# Mutating a nanobody against an HTH luxR-type domain-containing protein

The target was an HTH luxR-type domain-containing protein: MLFAQSTIFGANGCGAETMERPPIEEIPNLSTRERECILWTARGKSSWEMGKILNISENTVNFHMKNVMRKLGAGSRTVAAIKAVSFGILELEEVVTATELSSGDD

The starting nanobody, numbered sequentially along its chain, was: QVQLQESGGGLVQPGGSLRLSCAASGSISSIDAMGWYRQPPGKQREWVATIDSEGDTDYADSVKGRFAISRDNAKNTVYLQMNDLKPEDTAVYYCNADSKSGESWGQGTQVTVSS

The two are predicted to dock like this:
């Protein structure tokens, strides 16, 4: 339909596989702080709680989380956390084991 | 420890401009982000702008389009260019840094916008 940029050559024109883009396999690089923020987000901490844990302001946590979501192409913190585990930025064990084993952590 | 020293405050007329500077020293390789806060007379301190080590910036709505934060990596200095200043911009402006040792704060510099 609108893939008719092949006006230069009138080859067979009916090839179904002509405009494939390979999948992007690049893992976004998160800063040390960004990784810390997404880890604690995955563990269920709020921005205020993360600020206390990381010894920075809630506003600075929010700034880092906006960057994480942008870098991961995520529209929510939940999706960002899922993508971080999926890409191997976070190991599922470090998220789940800390939450499940430490009942007094919260 | 990270130490921060602000400069550039002063008295300016409405519509004027001022540039604040914040020089960082000490354990500066550990700084991930720097920013500016301000405390108007009789009010709580409020966030103004942030810049990170990658150069990404963010601004409070009240200053967006009038203020610009930037950094000079060679001087380990962050700047706040303040344009179209209004009386409500009158405040003590504080520099802030986020590092491995936590938040660090400058002593503040007074900005007064007076007609």
């Amino acid at each position: 339909m609108l893939f008719a940029q092949s006006t230069i050559f009138g080859a067979n024109g009916c090839g179904a596989e002509t405009m494939e883009r390979p999948p992007i396999e690049e893992i976004p690089n998160l800063s040390t702080r960004e990784r810390e923020c997404i880890l604690w987000t995955a563990r269920g901490k709020s921005s205020w709680e993360m600020g206390k844990i990381l010894n920075i302001s809630e506003n600075t946590v929010n700034f880092h989380m906006k960057n994480v979501m942008r870098k991961l192409g995520a529209g929510s913190r939940t999706v960002a956390a899922i993508k971080a585990v999926s890409f191997g930025i976070l190991e599922l064990e470090e998220v789940v084991t800390a939450t499940e084993l430490s009942s007094g952590d919260d | 420890q990270v130490q921060l020293q602000e400069s550039g405050g002063g008295l300016v007329q409405p519509g004027g401009s001022l540039r604040l500077s914040c020089a960082a020293s000490g354990s500066i390789s550990s700084i991930d982000a720097m920013g500016w806060y301000r405390q108007p007379p009789g009010k709580q301190r409020e966030w103004v702008a942030t810049i990170d080590s990658e150069g990404d910036t963010d601004y409070a709505d009240s200053v967006k389009g009038r203020f610009a934060i930037s950094r000079d990596n060679a001087k380990n200095t962050v700047y706040l260019q303040m344009n179209d200043l209004k009386p409500e911009d009158t405040a003590v402006y504080y520099c802030n840094a986020d590092s491995k040792s936590g938040e660090s704060w400058g002593q503040g510099t007074q900005v007064t916008v007076s007609s």

Every structure and binding outcome described here was computed rather than measured.

## 1. Position 98

D to Y at position 98, in the binder's CDR3, was predicted to weaken binding greatly. The aspartate had formed a salt bridge with target R33, hydrogen-bonded to target H64 and rested against target I56 and T60. The variant could not be placed reliably, plausibly because a bulky, neutral ring suited neither the space nor the nearby arginine. The starting design remained the baseline.

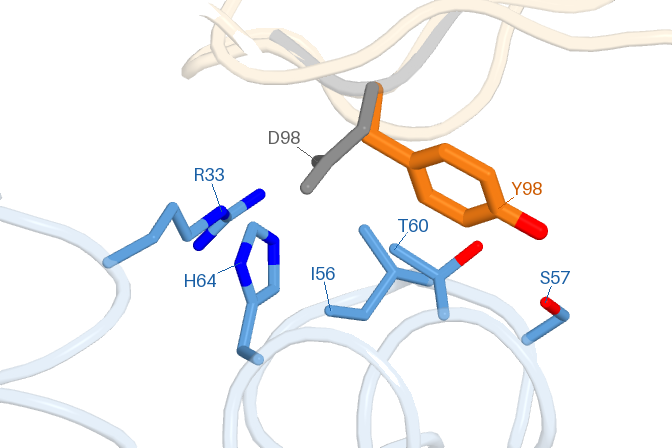
D to Y at position 98, overlaid on the baseline pose, with the old side chain gray, the new one orange and target R33, I56, S57, T60 and H64 blue. These views use one predicted model apiece and draw its polar contacts as dashes; the description keeps to bonds found in a majority of the models.

## 2. Position 58

When D to Y at position 58 was applied in CDR2, contact with the target was expected to weaken sharply. Binder D58 had lain against target F63 and paired with target K66. Tyrosine can stack on phenylalanine, but it cannot replace that salt bridge, which may be why no dependable complex emerged. D58 stayed.

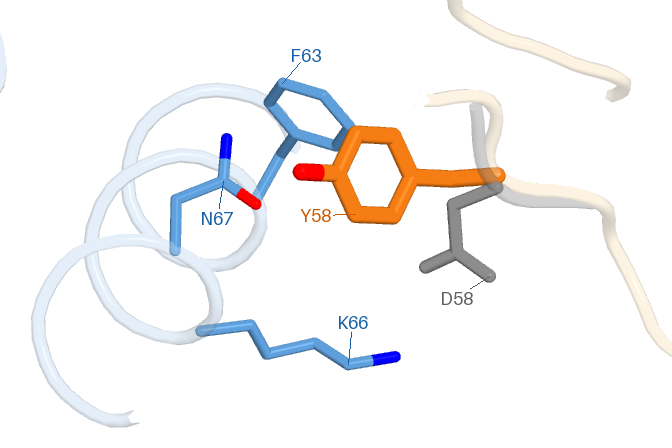
D to Y at position 58, overlaid on the baseline pose beside target F63, K66 and N67.

## 3. Position 56

The variant with D to N at position 56, in CDR2, was predicted to be affinity-enhancing. The salt bridge to target R70 became a hydrogen bond, and the asparagine also settled against target N67. Binder D52 and E54 already sat close to target E34, so removing a charge may have eased an overly acidic patch. This became the baseline.

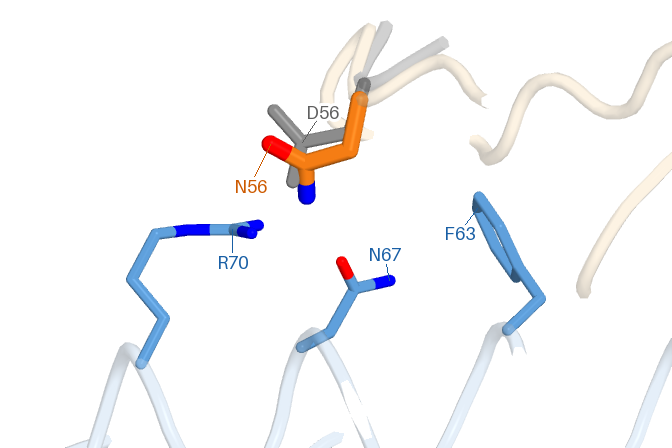
D to N at position 56, with target F63, N67 and R70.

## 4. Positions 32 and 52

D to S at position 32 and D to N at position 52 were together predicted to weaken binding severely. In CDR1, D32 had leaned on target R33. In CDR2, D52 had touched target F63 and hydrogen-bonded to target N67, despite the like charge of target E34 nearby. No convincing pose was found. Losing two more acids may have cost too much attraction to the site's basic residues, and the pair was not kept.

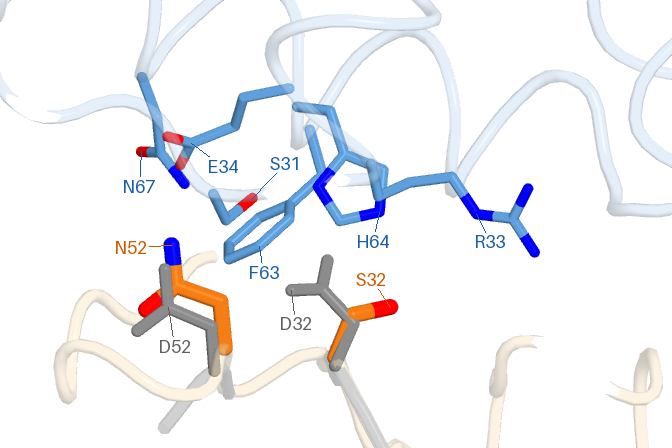
D to S at position 32 and D to N at position 52, overlaid on the baseline pose beside target S31, R33, E34, F63, H64 and N67.

## 5. Positions 50, 54 and 98

With T to K at position 50, E to Q at position 54 and D to N at position 98, binding was expected to fall steeply. Binder T50 had sat against target F63, while binder E54 and D98 had paired with target K71 and R33, respectively. The variant's placement was uncertain. Neutralizing those acids and adding a lysine beside a hydrophobic ring were both plausible causes, but they could not be separated. The baseline stood.

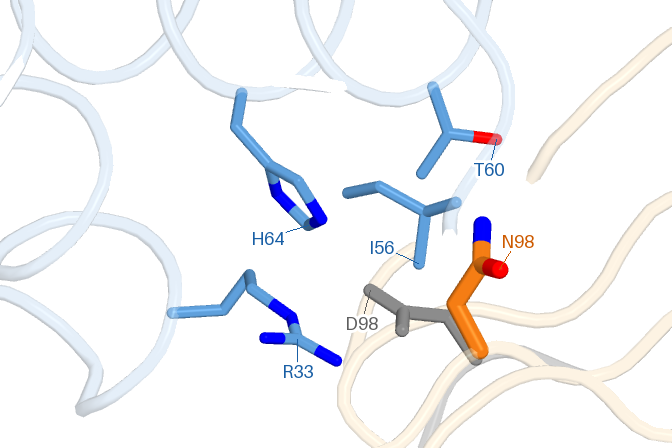
D to N at position 98, overlaid on the baseline pose beside target R33, I56, T60 and H64.

## 6. Positions 57, 98 and 100

The variant with T to D at position 57, D to Y at position 98 and K to N at position 100 was computed to be strongly affinity-lowering. Binder T57 and K100 had only grazed target F63 and R33, respectively. There was no trustworthy pose, and Y98 was the likeliest cause, having had the same effect alone. None of these mutations was kept.

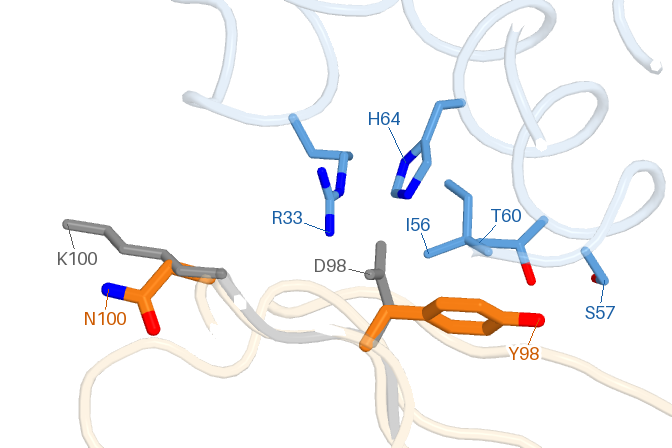
D to Y at position 98 and K to N at position 100, overlaid on the baseline pose beside target R33, I56, S57, T60 and H64.

## 7. Positions 57 and 100

T to S at position 57 with K to E at position 100 was predicted to improve binding. Before and after, position 57 only brushed target F63 and position 100 only brushed target R33, so direct contacts did not explain the gain. A negative charge in place of a positive one near that arginine may have helped at a distance, though neither mutation was tested alone. Both entered the baseline.

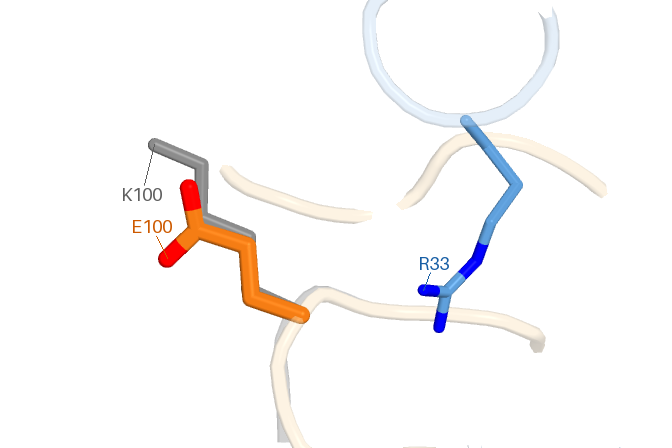
K to E at position 100, with target R33.

## 8. Position 52

When D to N at position 52 was applied alone, binding was expected to stay about the same. The amide kept contact with target F63 and removed the like charge near target E34, but lost the hydrogen bond to target N67, so gain and loss may have cancelled. Elsewhere, binder D32 traded its packing against target R33 for a hydrogen bond to target S31, and binder D98 eased off target I56. The baseline was unchanged.

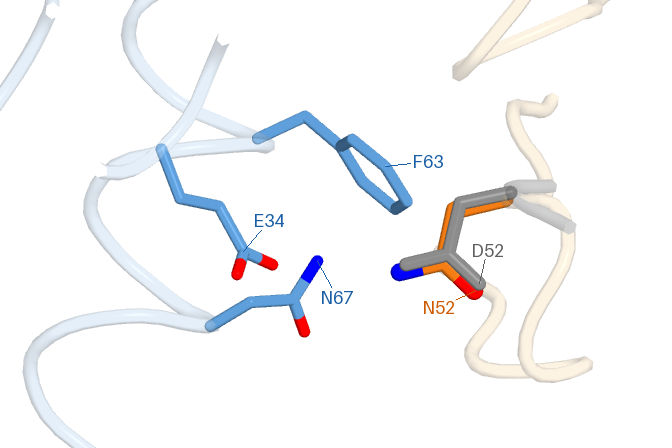
D to N at position 52, with target E34, F63 and N67.

## 9. Positions 33 and 54

The variant with A to S at position 33 and E to D at position 54 was modelled as markedly affinity-lowering. In CDR1, A33 had fitted against target F63, whereas serine merely skimmed target T60, F63 and H64. The shorter acid at position 54 lost the salt bridge to target K71. Either added polarity beside the ring or reduced reach could have been responsible, and both mutations were dropped.

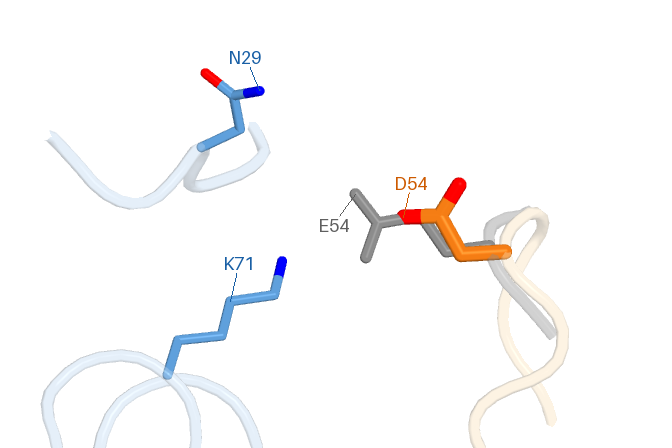
E to D at position 54, with target N29 and K71.

## 10. Positions 32, 52 and 56

D to S at position 32, D to N at position 52 and N to D at position 56 were jointly predicted to improve binding. Binder S32 still lay against target R33, and binder N52 against target F63. The restored D56 regained its salt bridge with target R70 and stayed against target N67, although its charge was close to target E34.

The first two mutations had fared badly in variant 4, which lacked binder D56, S57 and E100. Those extra acids may have made the loss of D32 and D52 affordable. With position 52 neutral, an acid at 56 may also have met less repulsion. All three mutations were carried into the baseline.

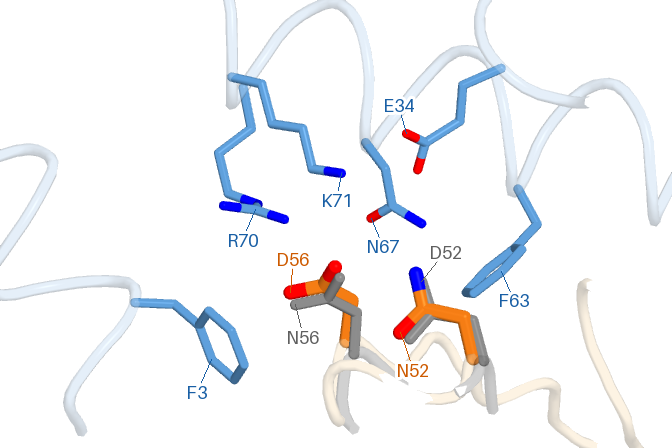
N to D at position 56 and D to N at position 52, with target F3, E34, F63, N67, R70 and K71.

## 11. Positions 56 and 102

When D to S at position 56 and G to I at position 102 were applied, contact with the target was expected to weaken greatly. Serine offered target R70 only a hydrogen bond and, unlike asparagine earlier, did not rest against target N67. In CDR3, G102 had lightly touched target R33, L54, N55 and I56, while isoleucine grazed only N55. Binder E103 also lost its packing against target S57, suggesting that the added bulk disturbed the loop. Neither mutation was kept.

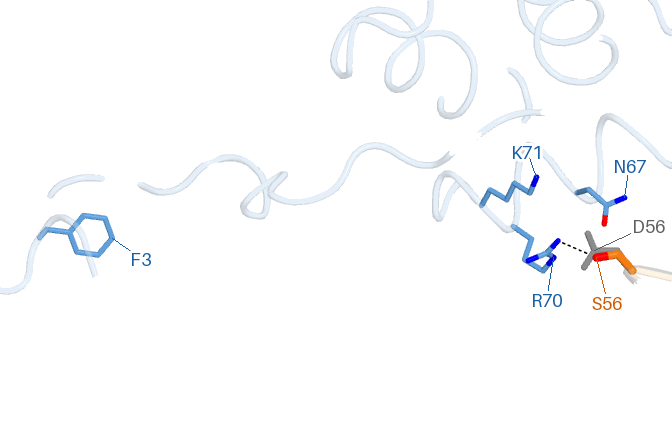
D to S at position 56, with target F3, N67, R70 and K71.

## 12. Positions 51, 52 and 58

The variant with I to N at position 51, N to M at position 52 and D to W at position 58 was predicted to be severely affinity-lowering. All three CDR2 residues had met target F63, I51 only faintly, and binder D58 had also formed a salt bridge with target K66. No reliable binding mode remained. The result echoed the earlier tyrosine at position 58, although the tryptophan could not be blamed alone. The baseline held.

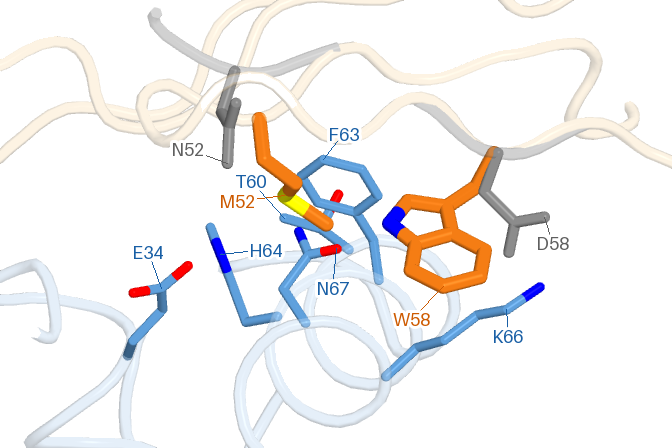
D to W at position 58 and N to M at position 52, overlaid on the baseline pose beside target E34, T60, F63, H64, K66 and N67.

## 13. Position 51

I to V at position 51 was predicted to weaken binding. Both side chains made only glancing contact with target F63, which left the loss unexplained locally. Across the interface, however, binder E103 lost hydrogen bonds to target S57 and T60. Trimming the side chain may have altered the nanobody's internal packing and hence its seating. I51 stayed.

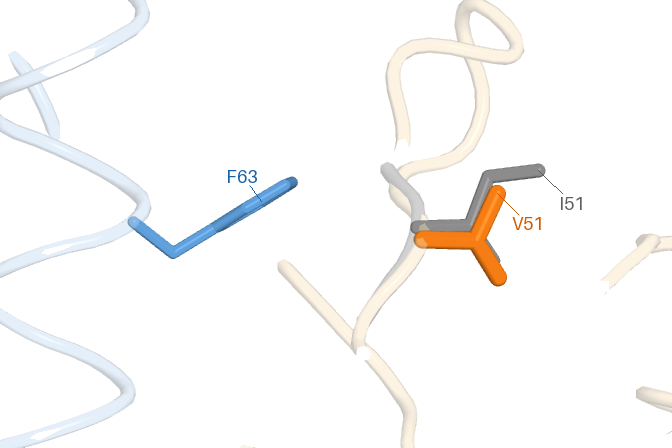
I to V at position 51, with target F63.

## 14. Positions 32 and 99

With S to G at position 32 and S to R at position 99, binding was expected to drop sharply. Glycine gave up the contact with target R33. The new arginine preserved the backbone hydrogen bond to that same residue but brought a positive charge near it, a possible source of repulsion. Hydrogen bonds from binder S101 to target N55 and from binder E103 to target S57 also disappeared. The pair was discarded.

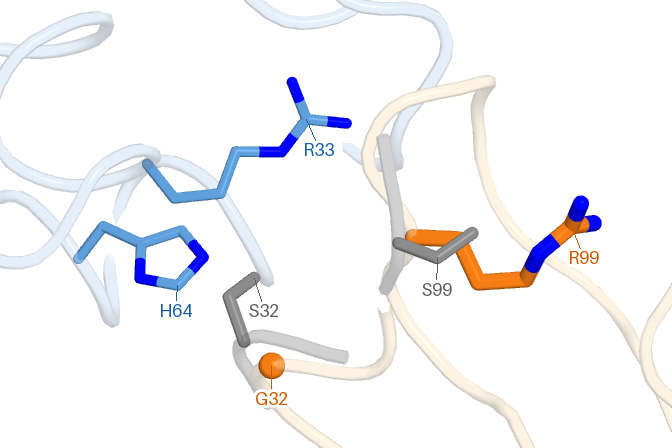
S to R at position 99 and S to G at position 32, with target R33 and H64.

## 15. Position 101

The variant with S to G at position 101 was computed to be affinity-lowering. A backbone hydrogen bond to target N55 gave way to a marginal contact, and binder E103 lost a hydrogen bond to target S57. Glycine allows more backbone freedom, so it may have loosened this stretch of CDR3. The baseline kept S101.

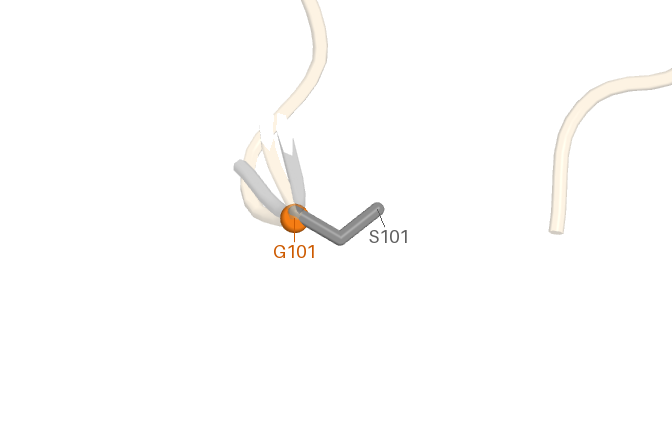
S to G at position 101, with no target residue close enough to be drawn.

## 16. Positions 32, 54 and 56

S to D at position 32, E to D at position 54 and D to E at position 56 were together predicted to weaken binding greatly. Binder D32 still touched target R33, and the salt bridges to target K71 and R70 survived. Position 54 no longer sat close to target E34, while position 56 lost its packing against target N67. These modest shifts did not readily explain so large a loss, though the lengths of the acids may have mattered. The baseline was retained.

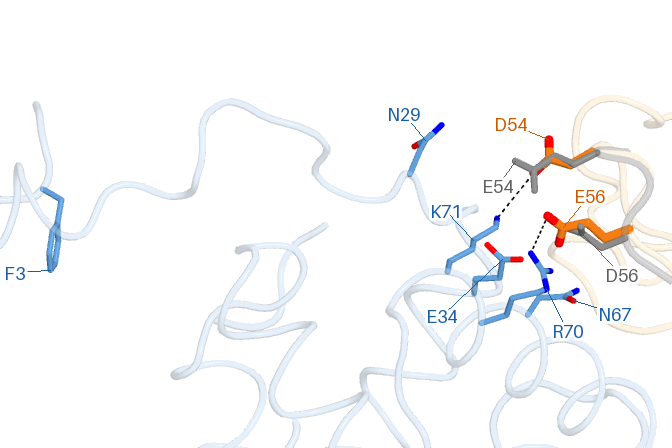
D to E at position 56 and E to D at position 54, with target F3, N29, E34, N67, R70 and K71.

## The final design and what the target favors

The best design was variant 10: QVQLQESGGGLVQPGGSLRLSCAASGSISSISAMGWYRQPPGKQREWVATINSEGDSDYADSVKGRFAISRDNAKNTVYLQMNDLKPEDTAVYYCNADSESGESWGQGTQVTVSS

It was predicted to bind far better than the starting nanobody, with a confidently modelled interface. It carried D to S at position 32, D to N at position 52, T to S at position 57 and K to E at position 100, while position 56 had returned to aspartate.

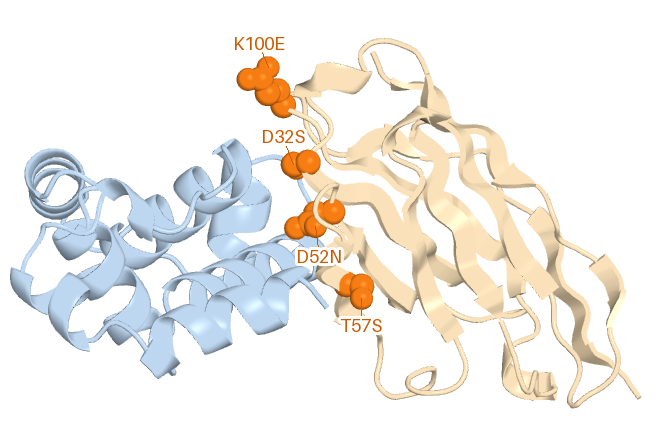
The final complex, with the target pale blue, the binder pale orange and the side chains that differ from the start as orange spheres.

The predictions favored well-placed acids opposite the target's basic residues: binder E54 with target K71, D56 with R70, D58 with K66 and D98 with R33. Near target E34, they preferred an acid at only one of binder positions 52 and 56, with asparagine at the other. Target F63 was cradled by the modest side chains of binder A33, T50, N52 and D58, while framework Y37 and W47, never mutated, met target S57 and N59.

In CDR3, the favored arrangement kept backbone hydrogen bonds from binder S99 to target R33 and from binder S101 and E103 to target N55, with E103 also bonded to target S57 and T60. Around target R33, the best design offered serine at position 32 and glutamate at 100, though neither was tested alone.

The predictions argued most directly against tyrosine at binder positions 58 and 98, valine at 51 and glycine at 101. Less certainly, since the evidence came from combined mutations, they disfavored glycine at 32, serine at 33, lysine at 50, a shorter acid at 54, serine or a longer acid at 56, arginine at 99 and bulk at 102.